The site on this target, a bacterial peroxiredoxin, asks a binder to do two unlike things at once. Greasy and aromatic side chains (Ile, Val, Leu, Phe, Tyr) need nonpolar cover, yet they sit among His, Gln, Arg and Asp, and beside strand and helix-end backbone that is open to hydrogen bonding. A surface that is only oily leaves the polar groups unsatisfied; one that is too polar wastes the hydrophobic patch. The binder here is a nanobody. Nothing has been tested at the bench: the structures, and every verdict on binding, are a model's predictions.

Target, peroxiredoxin: MKKTLGIYVTSDRHLEQLMLLCKAARKKDVAVKVFFTHEGTRLCTDLQLKELAGMVDVALCKVGFESLKLDESESVLDSKAYSSQSWHAEMIYDCDRYLTF

Starting nanobody: QVQLVESGGGSVQAGGSLRLSCAASGNTSGTHLMGWFRQGPGKEREGVASIFIRYGDTYYTDSVKGRFTISQDNAKNTIYLQMNSLKPEDTAMYFCAGLFPEGAEEGVAEYKKYWGRGTQVTVSS

Predicted complex (target, then binder):
Amino acid sequence: MKKTLGIYVTSDRHLEQLMLLCKAARKKDVAVKVFFTHEGTRLCTDLQLKELAGMVDVALCKVGFESLKLDESESVLDSKAYSSQSWHAEMIYDCDRYLTF
Amino acid sequence: QVQLVESGGGSVQAGGSLRLSCAASGNTSGTHLMGWFRQGPGKEREGVASIFIRYGDTYYTDSVKGRFTISQDNAKNTIYLQMNSLKPEDTAMYFCAGLFPEGAEEGVAEYKKYWGRGTQVTVSS
Repeated sequence: MKKTLGIYVTSDRHLEQLMLLCKAARKKDVAVKVFFTHEGTRLCTDLQLKELAGMVDVALCKVGFESLKLDESESVLDSKAYSSQSWHAEMIYDCDRYLTF
Repeated sequence: QVQLVESGGGSVQAGGSLRLSCAASGNTSGTHLMGWFRQGPGKEREGVASIFIRYGDTYYTDSVKGRFTISQDNAKNTIYLQMNSLKPEDTAMYFCAGLFPEGAEEGVAEYKKYWGRGTQVTVSS
């Protein structure tokens, strides 16, 4: 039975909805992988994301983060959160449903 | 509602080149991610390269960096994998995968994963 949800976050406008969805998914024992890219990478400076990173698997687009001229010290995520091909392969291979914000 | 069709596989001597194509048909607008996977004999399927269609970001597994290039032609809804300096260990069935929208509420879009049937690449020494 598939139990993993993939989420791509491309905008910075839906953090509250993202948090509620992730919490609901975890309550139902659904694993979640979240990838932040483009404007969505701005959310990685929001303290609410620290709670999210503790409950789901998160990754950050390095190119998107840097193009917004954000300082790595402003991110609440570990520097190891930058994605890799293996992370994206797991996203595609392991997840059965995908959402984008 | 989306179909992925790979082509371009075949047999080649080590050091040679091949270009794989993956054409997407059906309701293909709004795609975020497409990529190539491969599965060698007796091995697990592994990711090779990915491309974010909307943003152009590309990712490669270490063993193919500098030799393989993923690219796209959005007018044809097609991605490519240019494979240069091929080695026997590149021998595998190569699969295309992609995420395509199926329905959406305002601010949130659902995507579904599609796989191609694969194309065989054989590299002889």

Both chains are numbered sequentially from their first residue, so the nanobody numbers follow no antibody scheme. In the starting model, CDR3 runs along the target's strand at Tyr98 to Phe101, with backbone hydrogen bonds from the binder's Ala109 and Tyr111, while the binder's Glu110 forms a salt bridge with the target's Arg97. CDR1 and CDR2 cover Tyr8, Phe35, His38, Gln85 and His88 of the target. The framework residues Phe37, Arg45 and Trp115 lean on its helix around Ile92 and Tyr93.

The first mutant is L33V/Y59N, in CDR1 and CDR2. By the score it is level with the start, which remains the current lead. Leu33 packs against the target's Tyr8 and Ile92, and the smaller Val33 touches them only lightly. Tyr59 covers Gln85 and His88, while Asn59 keeps only Gln85. The contacts thin out without a predicted penalty, and they do not show why.

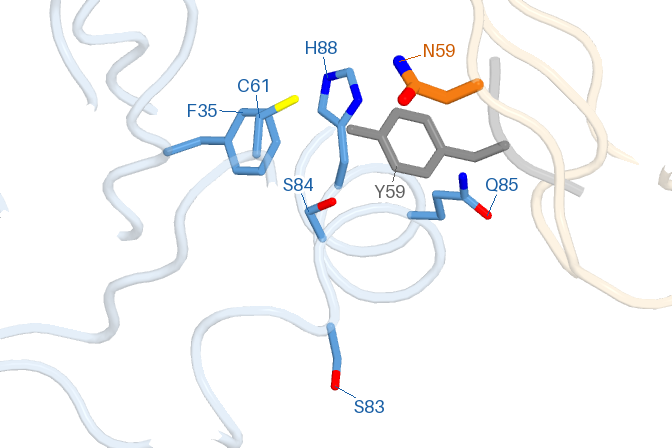
Y59N in close-up, with the old side chain in gray, the new one in orange and target residues, including Gln85 and His88, in blue. Each close-up shows one of several predicted models, with close polar atoms joined by dashes; the text goes by what most predictions agree on, which may be fewer bonds.

Next comes Y111L/K113R, two CDR3 substitutions. This mutant is superior by the score and becomes the current lead. Leu111 keeps the backbone pairing with the target's Tyr98 and the packing on Tyr98 and Thr100, and adds Tyr8. Arg113, like Lys113, hydrogen-bonds to the backbone of Ile92 and Cys95, and it also bonds to Tyr98. A nonpolar residue at 111 and a cation with more hydrogen-bonding capacity at 113 plausibly both suit the site, but their shares cannot be separated here.

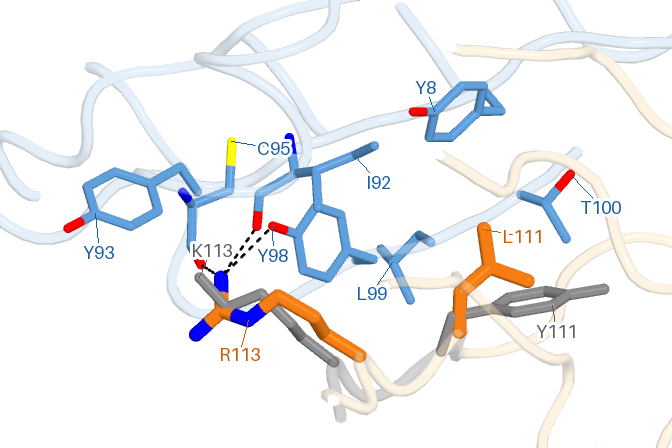
Y111L and K113R beside the target's Tyr8, Ile92, Cys95 and Tyr98.

Y55T/A109Q pairs a CDR2 change with a CDR3 one. Predicted binding is unchanged, and the current lead stays. Thr55 still packs on the target's His38, as Tyr55 does. At 109 the contact is a backbone-to-backbone hydrogen bond with Thr100, which probably explains why swapping the side chain matters little.

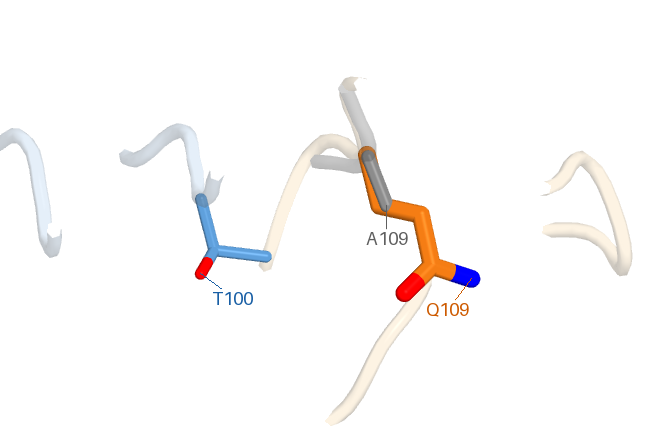
A109Q next to the target's Thr100.

L99P changes a single CDR3 residue. The modelled interaction gets weaker, so the substitution is dropped. Pro99 still packs on the target's Tyr8 and Tyr98, just as Leu99 does, so the direct contacts do not account for the loss. Proline's rigid backbone may fit this loop poorly; the neighbouring Leu111 does lose its contact with Thr100.

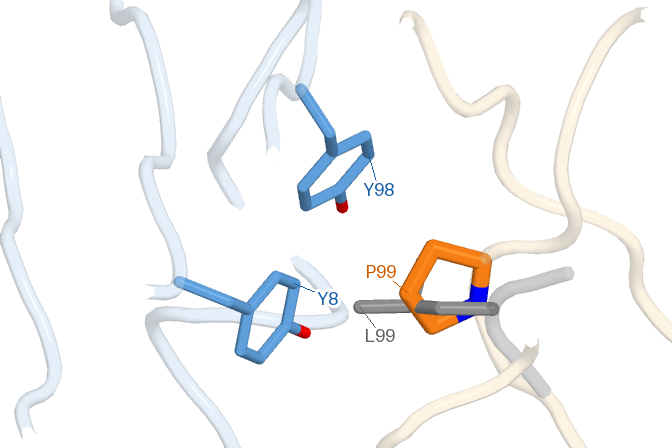
L99P against the target's Tyr8 and Tyr98.

D57Y lies in CDR2. It is predicted to boost binding, and the mutant is the new current lead. Asp57 meets only the target's Val63. Tyr57 reaches His38, Cys61, Val63 and Gly64, and hydrogen-bonds to His38. A large aromatic side chain with a polar hydroxyl likely suits this mixed patch better than a small, charged one.

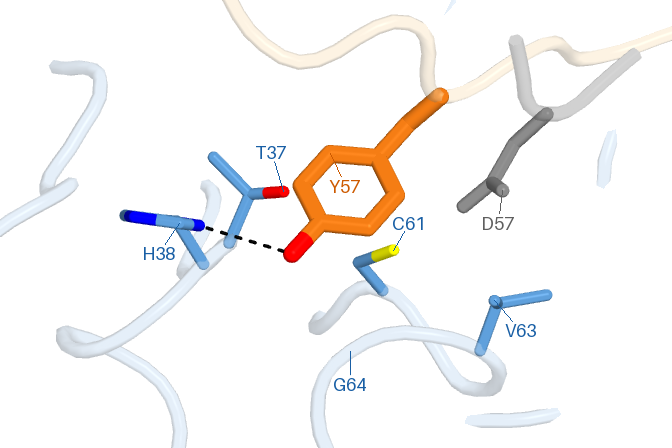
D57Y among the target's His38, Cys61, Val63 and Gly64.

V108A/L111F alters two CDR3 residues close to the target's strand. By the score this mutant is far inferior, and the current lead is kept. Ala108 still touches the target's Leu99 and Phe101. Phe111 holds the backbone bond to Tyr98 but gives up the packing on Tyr8 and Leu99 that Leu111 provides. The bulkier, flat ring may fit less well there, though the smaller residue at 108 could share the blame.

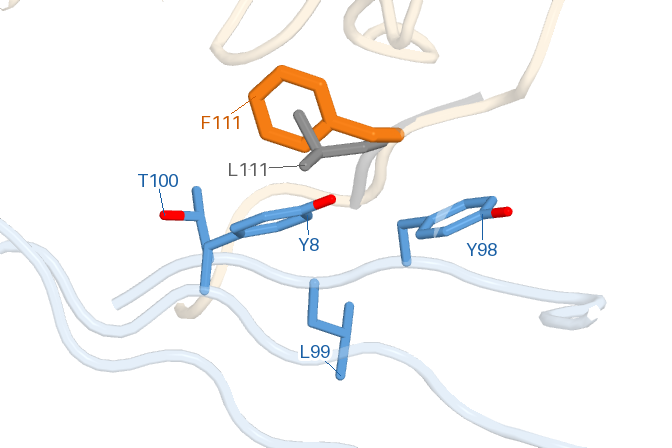
L111F near the target's Tyr8, Tyr98, Leu99 and Thr100.

With R113V, the CDR3 arginine becomes a short nonpolar residue. Binding is predicted to diminish, and Arg113 stays. Arg113 hydrogen-bonds to the backbone of the target's Ile92, Tyr93 and Cys95 and to Tyr98. Val113 retains only packing on Tyr98. Losing every one of those polar contacts is the likely cause, since valine's side chain cannot hydrogen-bond.

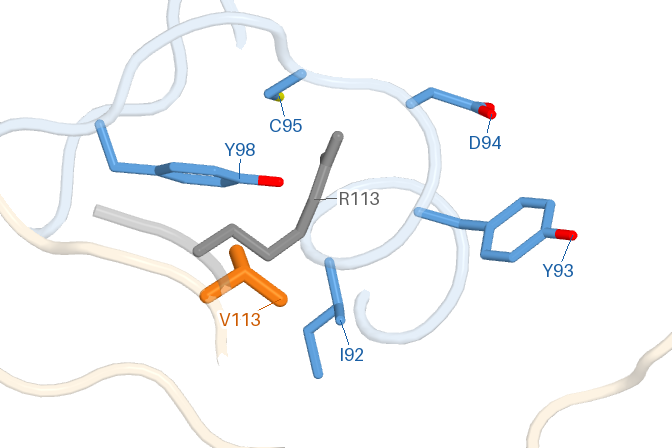
R113V beside the target's Ile92, Tyr93, Cys95 and Tyr98.

A109E puts a negative charge at the CDR3 position already tried as glutamine. The score barely moves, and the current lead stands. Glu109 keeps the backbone hydrogen bond with the target's Thr100 and also packs on it. Small gains and losses around the binder's Leu33, Phe52 and Leu99 accompany the change. As with glutamine, the side chain seems secondary to the backbone here.

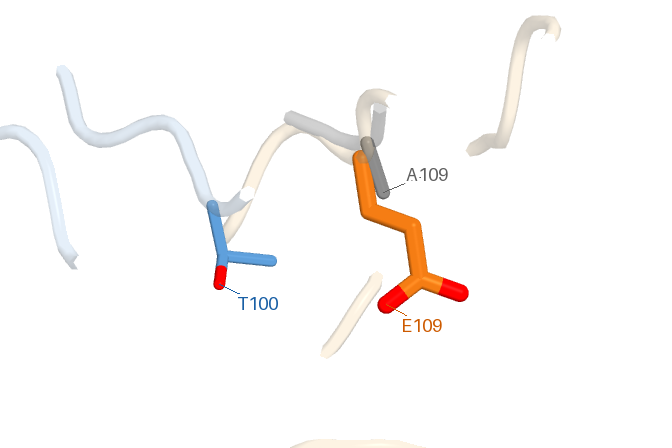
A109E at the target's Thr100.

H32L is a CDR1 substitution. The mutant is superior by the score and is carried forward as the current lead. His32 has no lasting contact with the target, whereas Leu32 packs on Tyr8. Some contacts made by the binder's Leu33, Ser50 and Tyr59 disappear, so the gain is not a matter of contact number. Nonpolar cover for the tyrosine ring is the probable benefit.

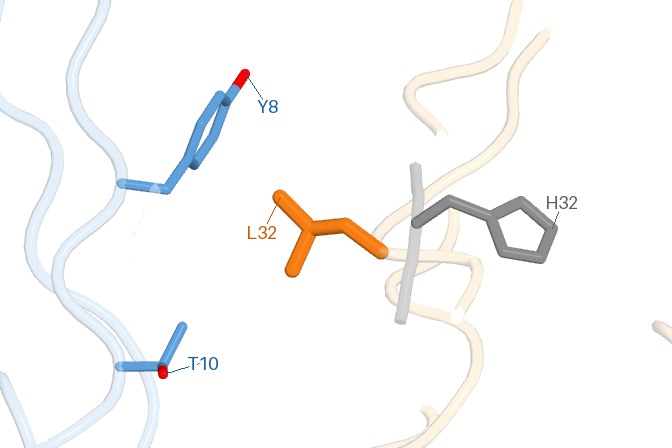
H32L near the target's Tyr8 and Thr10.

L111K returns to the middle of CDR3. The modelled interaction weakens, and Leu111 is retained. Lys111 preserves the backbone hydrogen bond with the target's Tyr98 and touches Thr100, but the packing on Tyr98 and Leu99 goes. A charged side chain is presumably a poor replacement for a nonpolar one against these residues.

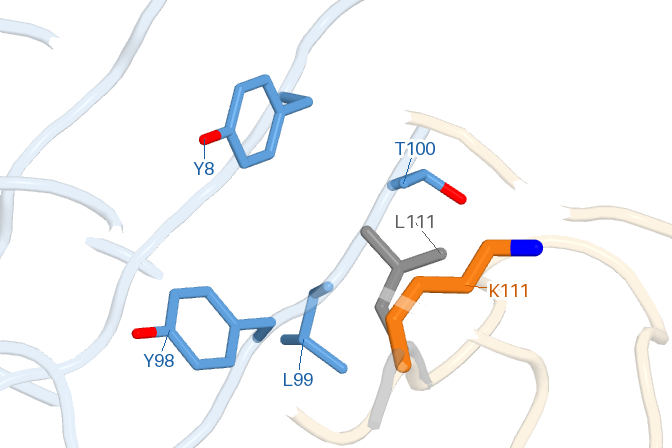
L111K by the target's Tyr8, Tyr98, Leu99 and Thr100.

R113M tries a longer nonpolar side chain than valine at the same CDR3 position. It is inferior by the score, and the current lead does not change. Met113 packs on the target's Ile92 and Tyr98, yet it makes none of the hydrogen bonds of Arg113 to Ile92, Tyr93, Cys95 and Tyr98. Added nonpolar reach apparently does not make up for the missing polar contacts.

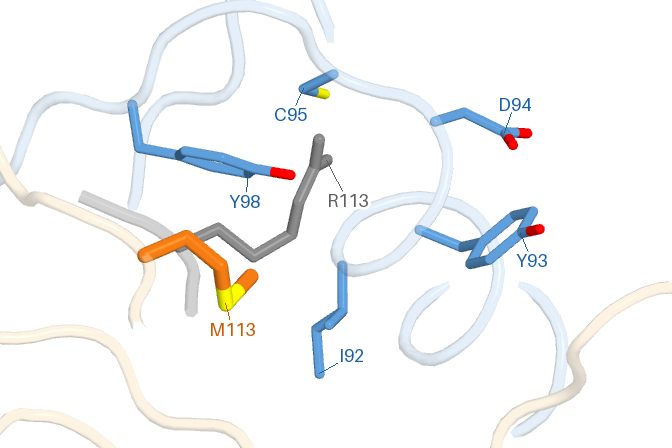
R113M alongside the target's Ile92, Tyr93, Cys95 and Tyr98.

Y55Q/G107Y combines a CDR2 change with one in CDR3. Binding is predicted to diminish, so neither substitution is kept. Gln55 holds on to the target's His38 but loses Thr10. Tyr107 packs on His14, Gln17 and Phe101, where Gly107 makes only slight contact. The outcome runs against these new contacts; losing a flexible glycine might cost the loop something, but the pair cannot be split.

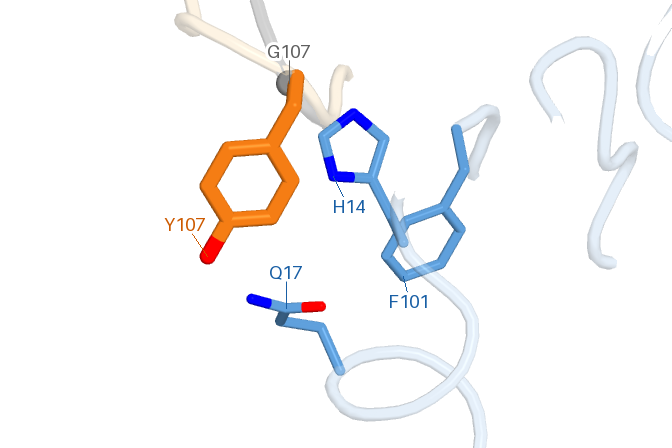
G107Y with the target's His14, Gln17 and Phe101.

Y59D/A97V joins a CDR2 substitution to one at the start of CDR3. The modelled interaction gets stronger, and this mutant becomes the current lead. Asp59 packs only on the target's Gln85, giving up the contacts of Tyr59 with Cys61 and Val63. Val97 packs on Ile92, which Ala97 does not steadily reach. The new nonpolar contact may help, but nothing isolates it from the change at 59.

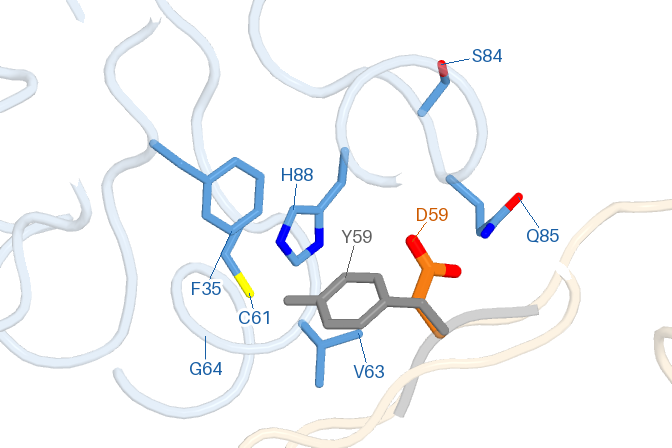
Y59D around the target's Cys61, Val63, Gln85 and His88.

D59T/R113Y touches CDR2 and CDR3 together. By the score it is far inferior, and the current lead holds. Thr59 forms a backbone hydrogen bond to the target's Gln85. Tyr113 bonds to Tyr8 and packs on Ile92 and Tyr98, but the hydrogen bonds of Arg113 to the backbone of Ile92, Tyr93 and Cys95 vanish. That loss fits the two earlier replacements of Arg113, although Thr59 may contribute.

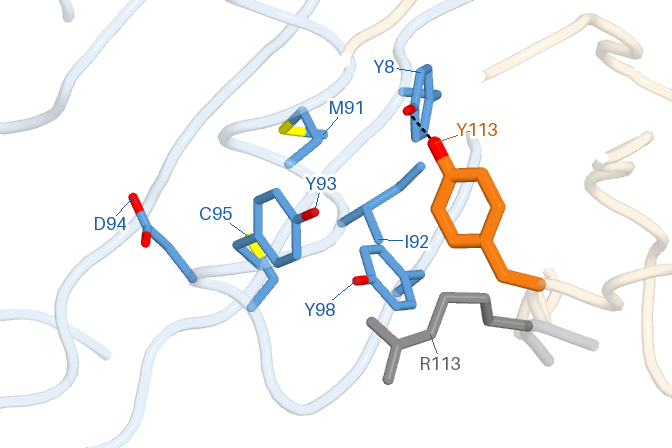
R113Y facing the target's Tyr8, Ile92, Tyr93, Cys95 and Tyr98.

L32Y/F52M exchanges nonpolar residues in CDR1 and CDR2. Predicted binding declines, and the current lead is unchanged. Tyr32 packs on the target's Tyr8, Thr10 and Thr100 and hydrogen-bonds to Thr100, more than Leu32 manages. Met52 keeps Tyr8 and Thr37 but loses the contacts of Phe52 with Phe35 and His88. Loss of an aromatic ring from that patch is a possible reason, not an isolated one.

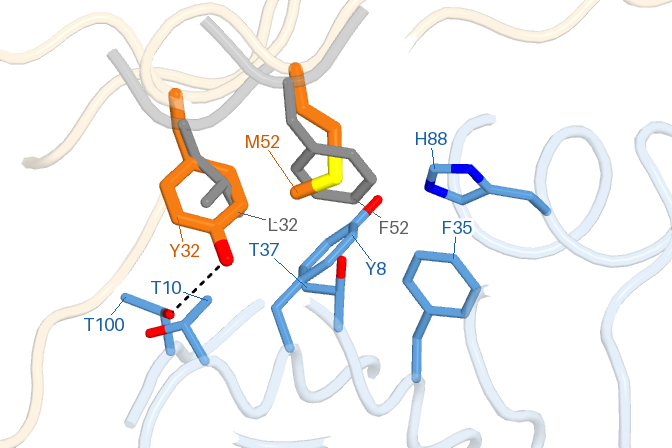
L32Y and F52M among the target's Tyr8, Thr10, Phe35, His88 and Thr100.

T58S/L99P brings proline back to CDR3, along with a small CDR2 change. The mutant is far inferior by the score and is not adopted. Pro99 packs on the target's Tyr8 but no longer on Tyr98. Thr58 barely meets Val63, and Ser58 has no steady contact. The binder's Tyr57 also loses its hydrogen bond to His38. Proline at 99 is again the likelier problem, though the pairing leaves some doubt.

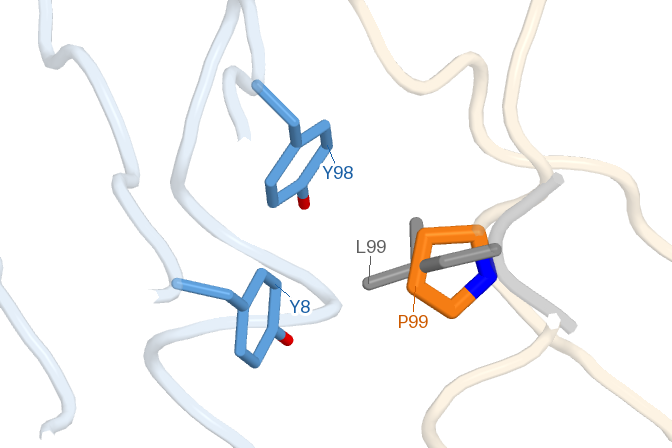
L99P, in the T58S/L99P mutant, with the target's Tyr8 and Tyr98.

The best design overall is therefore the Y59D/A97V mutant, which also carries H32L, D57Y, Y111L and K113R. It is far superior to the starting nanobody by the score, and its interface is modelled with confidence.

Final nanobody: QVQLVESGGGSVQAGGSLRLSCAASGNTSGTLLMGWFRQGPGKEREGVASIFIRYGYTDYTDSVKGRFTISQDNAKNTIYLQMNSLKPEDTAMYFCVGLFPEGAEEGVAELKRYWGRGTQVTVSS

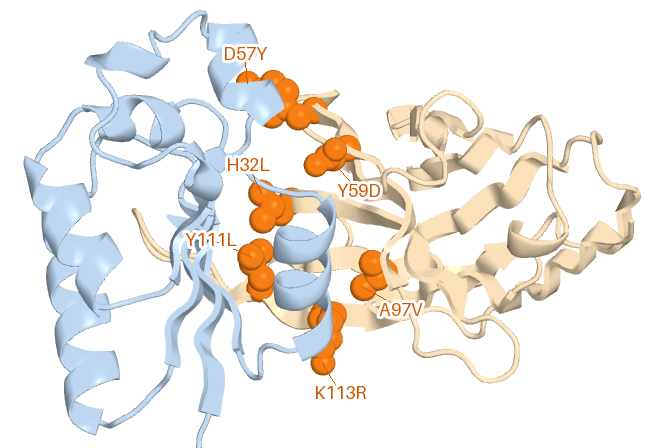
The whole final complex, with the target in pale blue, the nanobody in pale orange and the side chains that differ from the start as orange spheres.

The predictions favor a binder that pairs with this target's strand through CDR3 and covers the neighbouring nonpolar surface with well-chosen side chains. Position 111 wants leucine: lysine is worse on its own, and phenylalanine fares badly alongside V108A. Position 113 wants a long cation that hydrogen-bonds to the backbone around the target's Ile92 to Cys95. Valine and methionine each fail there alone, and tyrosine fails in company; arginine's edge over lysine is unproven, because it arrived with Y111L.

Leucine suits position 32, against the target's Tyr8, better than histidine, and tyrosine suits 57, beside His38 and Val63, better than aspartate. Leucine should stay at 99, where proline is unfavorable alone and in combination. Keeping phenylalanine at 52 looks prudent, but its one replacement was tested together with L32Y. Valine at 97 is promising, with its credit shared with Y59D.

Other positions are more forgiving. At 109, alanine, glutamine and glutamate score alike, in keeping with a contact made by the backbone. A large aromatic at 59 does not seem essential, though every change there came with another. The salt bridge from the binder's Glu110 to the target's Arg97 persists in the final model but was never varied, so its worth remains open. Above all, the predictions advise against trading the polar contacts at 113 for grease, or the nonpolar contact at 111 for charge, and against judging a substitution by how many contacts it adds.